Reading a nanobody's interface with a HEPN domain protein

Our starting design is a nanobody modelled against a mostly helical patch of a HEPN domain-containing protein from Ignicoccus. All the structures and binding effects here are computed, and none is measured.

Target: MDAWRKTAEEYLWMADILSTMGRYSGALLLLCHAYDVCMKWRNGDQDKTPFKYVPKECPTLIFPSGDETPEDLVTLDHVIEMSAKVKKCLGLQ

Starting nanobody: QVQLQESGGGLVQAGGSLRLSCKASGISSSDILVTWYRQAPGKERELVALIAGENLRYTVDSVKGRFTISRDNVQNTVYLEMNNLKPEDTAVYYCNAISRKTFLEYWGQGTQVTVSS

The predicted pose of the binder on its target:
Amino acid sequence: MDAWRKTAEEYLWMADILSTMGRYSGALLLLCHAYDVCMKWRNGDQDKTPFKYVPKECPTLIFPSGDETPEDLVTLDHVIEMSAKVKKCLGLQ
Amino acid sequence: QVQLQESGGGLVQAGGSLRLSCKASGISSSDILVTWYRQAPGKERELVALIAGENLRYTVDSVKGRFTISRDNVQNTVYLEMNNLKPEDTAVYYCNAISRKTFLEYWGQGTQVTVSS
Repeated sequence: MDAWRKTAEEYLWMADILSTMGRYSGALLLLCHAYDVCMKWRNGDQDKTPFKYVPKECPTLIFPSGDETPEDLVTLDHVIEMSAKVKKCLGLQ
Repeated sequence: QVQLQESGGGLVQAGGSLRLSCKASGISSSDILVTWYRQAPGKERELVALIAGENLRYTVDSVKGRFTISRDNVQNTVYLEMNNLKPEDTAVYYCNAISRKTFLEYWGQGTQVTVSS
């Protein structure tokens, strides 16, 4: 298994742990990284620029918005939707 | 075929102890995130404790110091040791597993814990 694919799976695993604990902002951040790494793996793209391949919700939710932090903004629904995208990219399920 | 089997529930007086077991088959206990949930009548299911890998253990504040989660990789079993039980601990306790390798989720059937005053 390619190290890029394995890295994406490790991020997904850590995101599942954080999501189970109700820590959705951390889970989403890891899922955004997992997606980016997974897409690089699929495209054979070894460019290490972060977030070259991310869904639009990633830049919206992983940074503060005024005085609100990602901990204030990220919900379980955001995590579920992003996890589904990562799993689809990895060919899981 | 992956299966989870809970055991160790029952009726106990307040202040007593029980040890719940979640025995895994078809998957190694070292390859799963195991979570204990509980659900009291009329309430939503809530997290109690989780264990992942060798070193990651977490319990919610309401049971901290009374409940301990552990894993025995030889027996392929995760335990929830419950001490100083209170009537508010009465619930059906569920074991949940997520595979590190497949990311599939599995549920046990649940075991009843009843704490009488």

Numbering runs sequentially along each chain, without an antibody scheme, and residues are the nanobody's unless marked as the target's. In the CDR1 loop, Leu33 rests against target Trp13 and Ile17, and Thr35 against target Thr20. In CDR2, Leu50 meets target Thr20, Ala52 and Leu56 meet target Ile17, and Tyr58 meets target Met21. In CDR3, Arg100 lies against target Trp13, while Phe103 sits among target Glu9, Leu12, Trp13 and Leu92. This design is the running best as we begin.

1. Would Ile32 to Val, Leu33 to Phe and Arg100 to Lys tighten or loosen the grip on the target? Prediction: Loosen it, greatly. All three original residues touch target Trp13, Ile32 only faintly. The mutant cannot be placed reliably, so we have no new contacts to explain the loss.

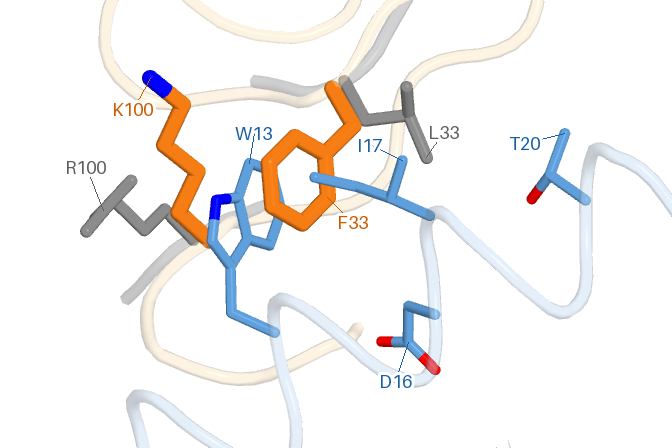
Leu33 to Phe and Arg100 to Lys, overlaid on the earlier pose, with old side chains gray, new ones orange, and target Trp13, Asp16, Ile17 and Thr20 blue. Throughout, dashed lines are the polar contacts of just the one model drawn; some don't hold up in repeat predictions, and the text doesn't count them.

2. Is binding better after Ala52 to Glu and Phe103 to Val, or not? Prediction: Not. It's far worse. No dependable pose emerges. Plausibly, a charge suits the greasy target Ile17 poorly, and valine is too short to span target Leu12, Trp13 and Leu92 as the ring does.

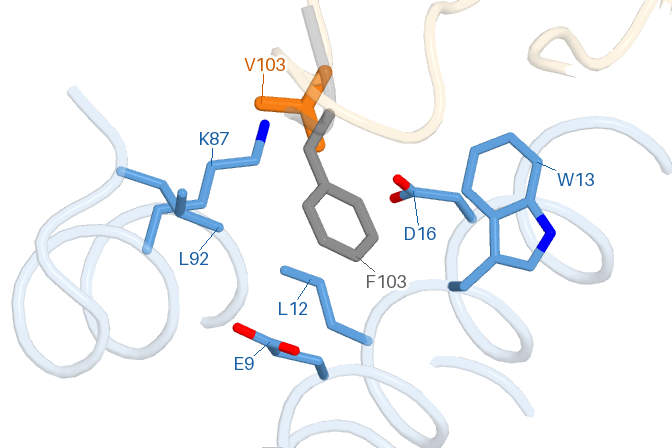
Phe103 to Val, with target Glu9, Leu12, Trp13 and Leu92.

3. In what direction, if any, would Ala52 to Val and Ile98 to Lys move binding? Prediction: Upward. Val52 keeps alanine's contact with target Ile17 and also reaches target Trp13, suggesting fuller hydrophobic packing. Lys98, like the isoleucine, only grazes target Trp13 and Asp16, though its charge may complement the aspartate. We cannot divide the credit, and both mutations enter the running best.

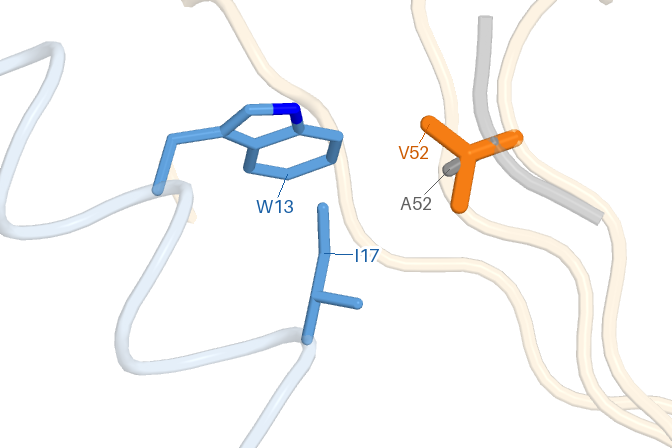
Ala52 to Val, with target Trp13 and Ile17.

4. Would Glu54 to Lys, Leu56 to Phe and Glu105 to Thr tighten or loosen the grip? Prediction: Neither, likely. Leu56 has no stable contact in the running best, whereas Phe56 reaches target Met21, and Lys98 settles against target Trp13. Positions 54 and 105 stay uninvolved. The added packing brings no evident gain, and the mutant is set aside.

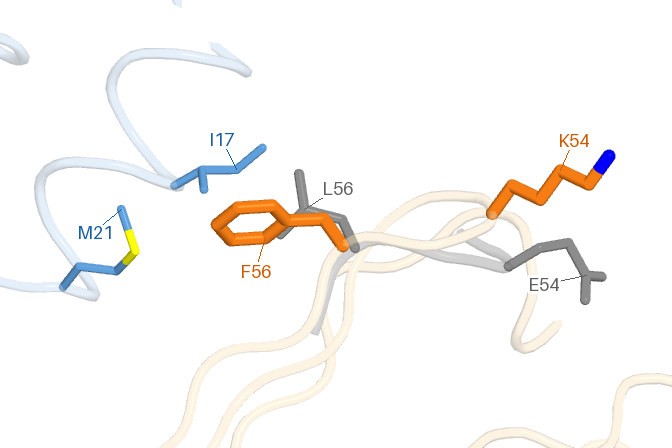
Leu56 to Phe and Glu54 to Lys, with target Ile17 and Met21.

5. Is binding better after Val52 to Ser, Phe103 to Tyr and Leu104 to Val, or not? Prediction: Not better; about unchanged. Tyr103 keeps target Leu12, Trp13 and Leu92, trades target Glu9 for target Asp16 and Lys87, and hydrogen-bonds to the backbone of target Trp13. Lys98 also gains packing on that tryptophan. But Ser52 merely brushes target Trp13 and Ile17, Thr35 leaves target Thr20, and position 104 still has no partner. Gains and losses may cancel, and nothing is kept.

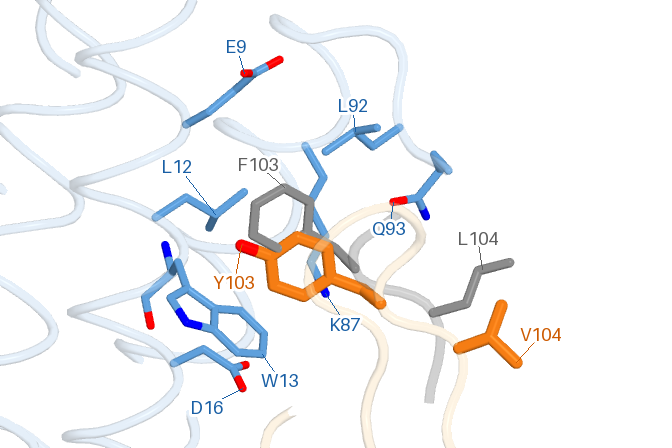
Phe103 to Tyr and Leu104 to Val, with target Leu12, Trp13, Asp16, Lys87 and Leu92.

6. In what direction, if any, would Leu33 to Tyr and Arg100 to Phe move binding? Prediction: Steeply downward. Phe100 still meets target Trp13, but Tyr33 loses it, keeping only target Ile17. Thr35 loses target Thr20 while Leu50 gains target Met21, hinting that the rings shift how the nanobody sits.

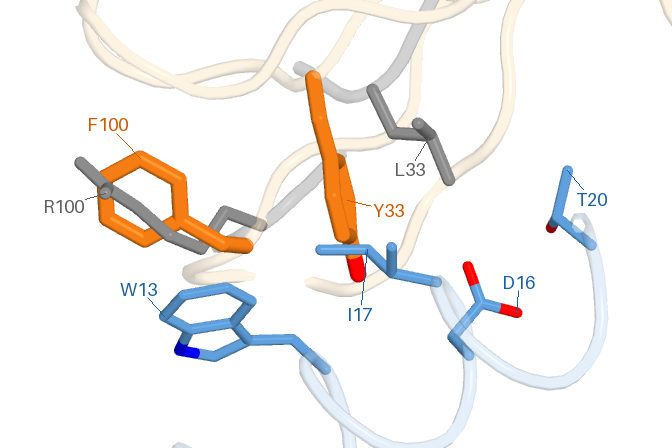
Leu33 to Tyr and Arg100 to Phe, with target Trp13, Ile17 and Thr20.

7. Would Leu33 to Ile, Thr35 to His and Ser99 to Trp tighten or loosen the grip? Prediction: Loosen it, severely. In the running best, Leu33 covers target Trp13 and Ile17, Thr35 meets target Thr20, and Ser99 skims target Trp13. Larger residues at 35 and 99 may crowd the interface, but there is no trustworthy pose to check.

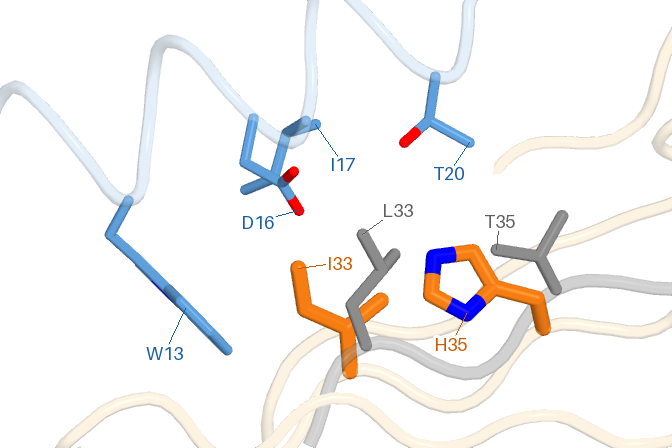
Leu33 to Ile and Thr35 to His, with target Trp13, Ile17 and Thr20.

8. Is binding better after Leu33 to Ile and Phe103 to Tyr, or not? Prediction: Not. It's much worse. Ile33 retains target Trp13 and Ile17 and adds target Asp16. Tyr103 loses target Glu9, this time without forming a hydrogen bond. Since mutant 5 tolerates tyrosine, suspicion falls on isoleucine's different branching, although the contacts hardly explain so large a drop.

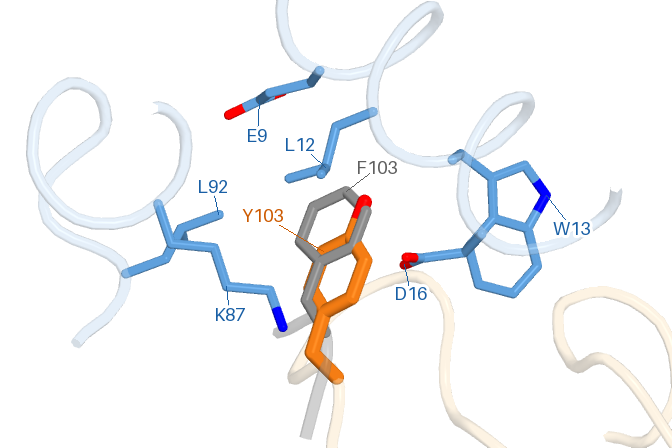
Phe103 to Tyr, with target Glu9, Leu12, Trp13 and Leu92.

9. In what direction, if any, would Tyr58 to Phe, Phe103 to Leu and Leu104 to Pro move binding? Prediction: Far downward. Phe58 holds on to target Met21, but Leu103 gives up target Glu9, Leu12 and Trp13, retaining only target Leu92. Leu33 also loses target Ile17, and Thr35 target Thr20. The missing ring probably matters, and proline, without any steady contact itself, may distort the loop.

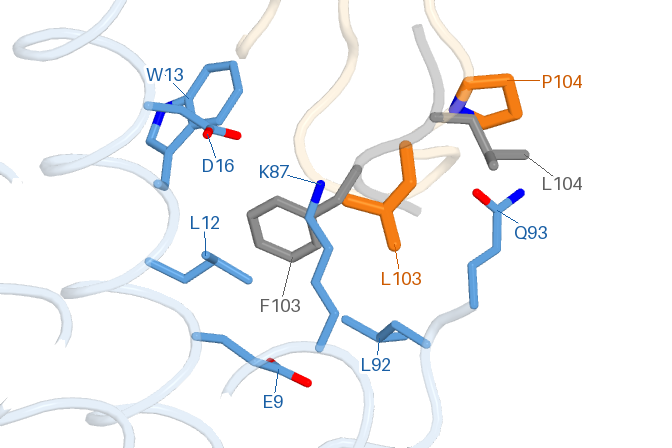
Phe103 to Leu and Leu104 to Pro, with target Glu9, Leu12, Trp13 and Leu92.

10. Would Ser29 to Val and Leu56 to Phe tighten or loosen the grip? Prediction: Probably neither. Position 29 has no lasting contact either way. As in mutant 4, Phe56 finds target Met21 and Lys98 finds target Trp13, so extra contact need not mean a better design. Neither mutation is kept.

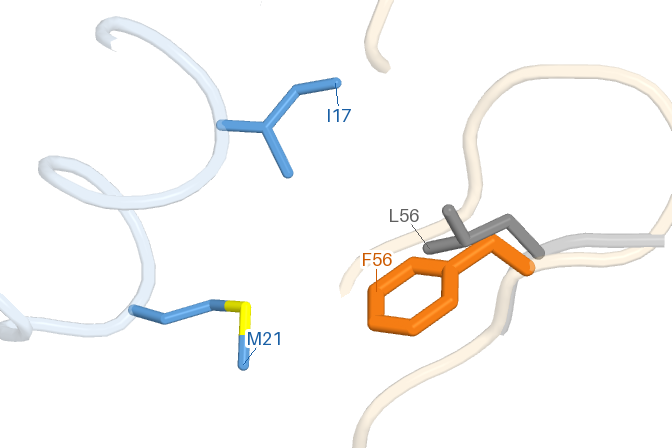
Leu56 to Phe, with target Ile17 and Met21.

11. Is binding better after Lys98 to His, Thr102 to Ala and Phe103 to Glu, or not? Prediction: Not. It's far worse. Lys98 and Thr102 touch the target only lightly, which makes Glu103 the natural suspect: it would put an acid beside target Glu9 and the hydrophobic target Leu12 and Leu92. With the mutant's placement uncertain, that remains an inference.

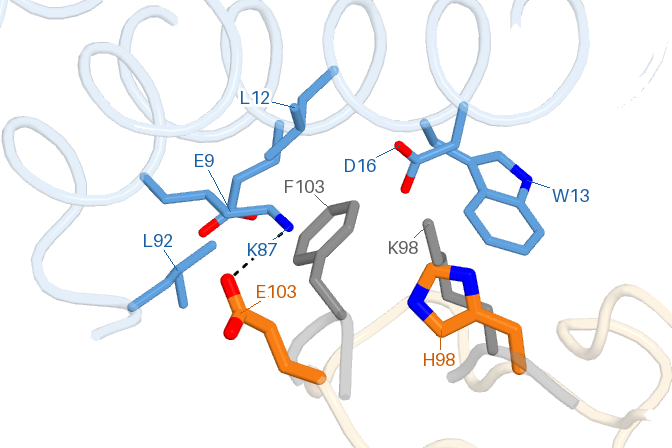
Phe103 to Glu and Lys98 to His, with target Glu9, Leu12, Trp13 and Asp16.

12. In what direction, if any, would Leu50 to Met, Arg100 to Ile and Phe103 to Leu move binding? Prediction: Sharply downward. Leu50 normally meets target Thr20, and the other two meet target Trp13. No convincing complex results, though leucine may again fail to fill the ring's place.

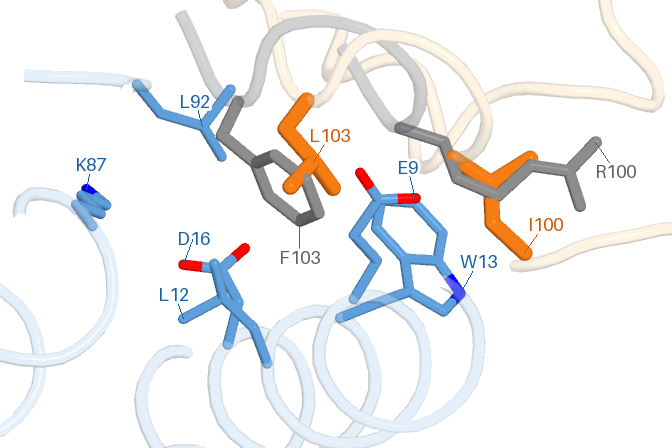
Phe103 to Leu and Arg100 to Ile, with target Leu12, Trp13 and Leu92.

13. Would Ile32 to Trp and Arg100 to Trp tighten or loosen the grip? Prediction: Loosen it, by a lot. Ile32 grazes target Trp13 and Arg100 leans on it. Two bulky indoles may not fit there, but the mutant's position is too doubtful to tell.

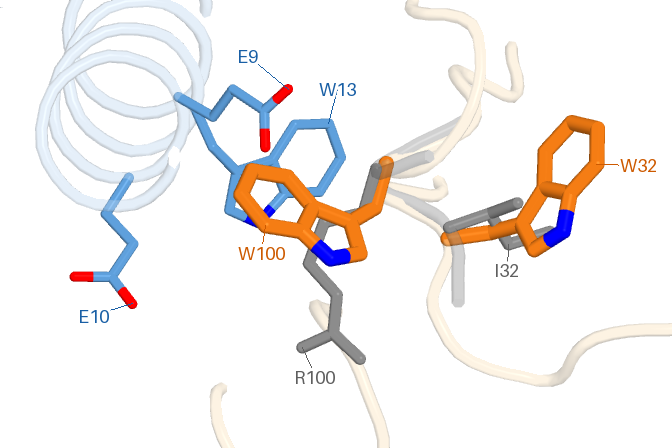
Arg100 to Trp and Ile32 to Trp, with target Glu9, Glu10 and Trp13.

14. Is binding better after Leu50 to Tyr, Tyr58 to Phe and Arg100 to Tyr, or not? Prediction: Not. It's much worse. The original residues meet target Thr20, Met21 and Trp13 respectively, and the replacements cannot be located reliably. Arginine can lay its positive charge against an aromatic face, an attraction tyrosine may be unable to replace.

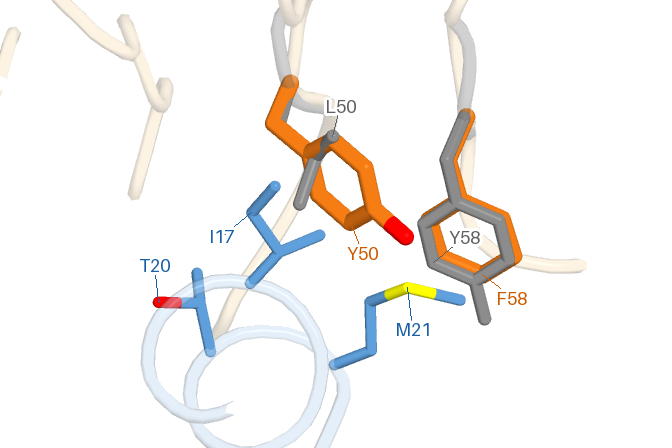
Leu50 to Tyr and Tyr58 to Phe, overlaid on the earlier pose, with target Ile17, Thr20 and Met21.

15. In what direction, if any, would Tyr58 to Phe, Lys98 to Tyr and Arg100 to Tyr move binding? Prediction: Far downward. Again we lack a credible pose. Removing two positive charges near target Trp13 and Asp16 may be costly, though losing the hydroxyl at 58 could also contribute.

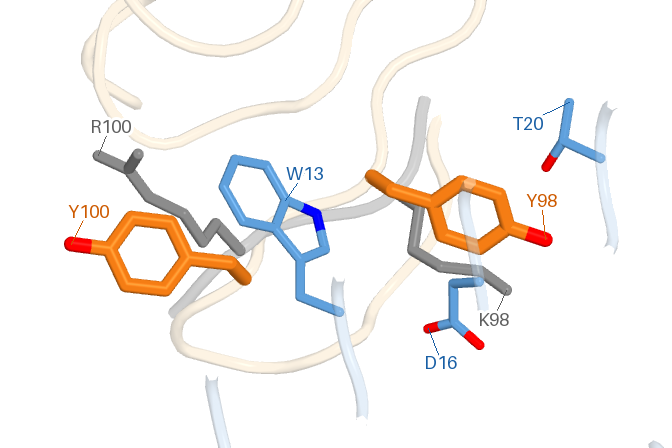
Lys98 to Tyr and Arg100 to Tyr, with target Trp13, Asp16 and Thr20.

16. Would Tyr58 to Asn and Ser99 to Gln tighten or loosen the grip? Prediction: Loosen it. Position 99 skims target Trp13 before and after, but Asn58 scarcely reaches target Met21. Methionine packs well against aromatic rings, so the lost ring is the likelier cause.

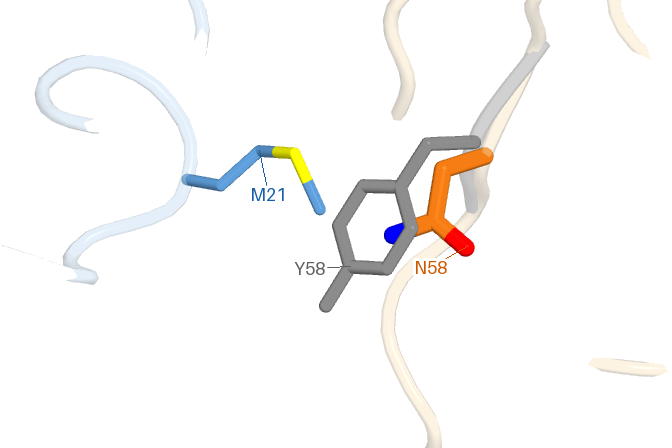
Tyr58 to Asn, with target Met21.

17. Is binding better after Leu33 to Asn, Lys98 to Trp and Ser99 to Lys, or not? Prediction: Not. It's far worse. Polar asparagine seems a poor substitute for leucine against target Trp13 and Ile17. The light contacts at 98 and 99 may suffer too, and no firm pose is available to separate these effects.

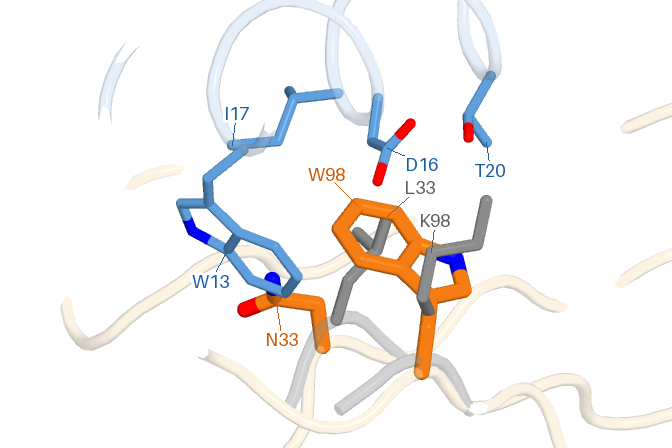
Leu33 to Asn and Lys98 to Trp, overlaid on the earlier pose, with target Trp13, Asp16 and Ile17.

18. In what direction, if any, would Ile32 to Leu, Val34 to Thr and Leu56 to Phe move binding? Prediction: Upward. Phe56 gains target Met21, while position 32 still just brushes target Trp13 and position 34 still has no stable contact. Mutants 4 and 10 carry Phe56 without improving, so this contact alone does not explain the result. Perhaps the other mutations adjust the shape of CDR1. All three are kept.

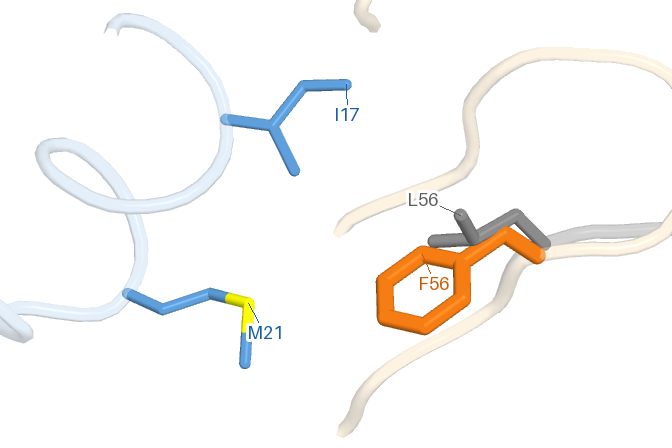
Leu56 to Phe, with target Ile17 and Met21.

Mutant 18 is the overall best, carrying Ile32 to Leu, Val34 to Thr, Ala52 to Val, Leu56 to Phe and Ile98 to Lys. It is predicted to bind far better than the start, with moderate confidence in its modelled interface, where Lys98 now rests against target Asp16.

Final nanobody: QVQLQESGGGLVQAGGSLRLSCKASGISSSDLLTTWYRQAPGKERELVALIVGENFRYTVDSVKGRFTISRDNVQNTVYLEMNNLKPEDTAVYYCNAKSRKTFLEYWGQGTQVTVSS

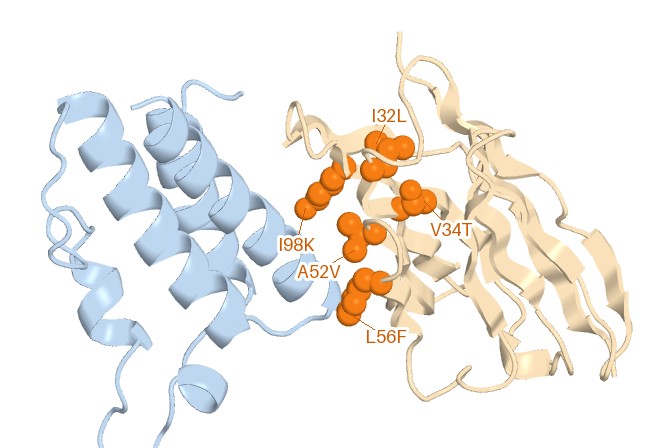
The whole final complex, with the target pale blue, the nanobody pale orange, and side chains that differ from the start as orange spheres.

So what does this target want? Because the mutations all come in groups, lessons about single positions are inferences. The predictions favor surrounding target Trp13 and Ile17 with leucine at 33, a compact hydrophobic residue such as valine at 52, and arginine at 100. They favor an aromatic ring at 103, most dependably phenylalanine, among target Leu12, Trp13 and Leu92, and another at 58 against target Met21, which Phe56 can join. Thr35 and Leu50 cover target Thr20, and lysine at 98 appears to suit target Asp16. They argue against replacing Leu33 or Arg100, even with close relatives, against giving up the rings at 58 and 103, and against crowding more large aromatics around target Trp13.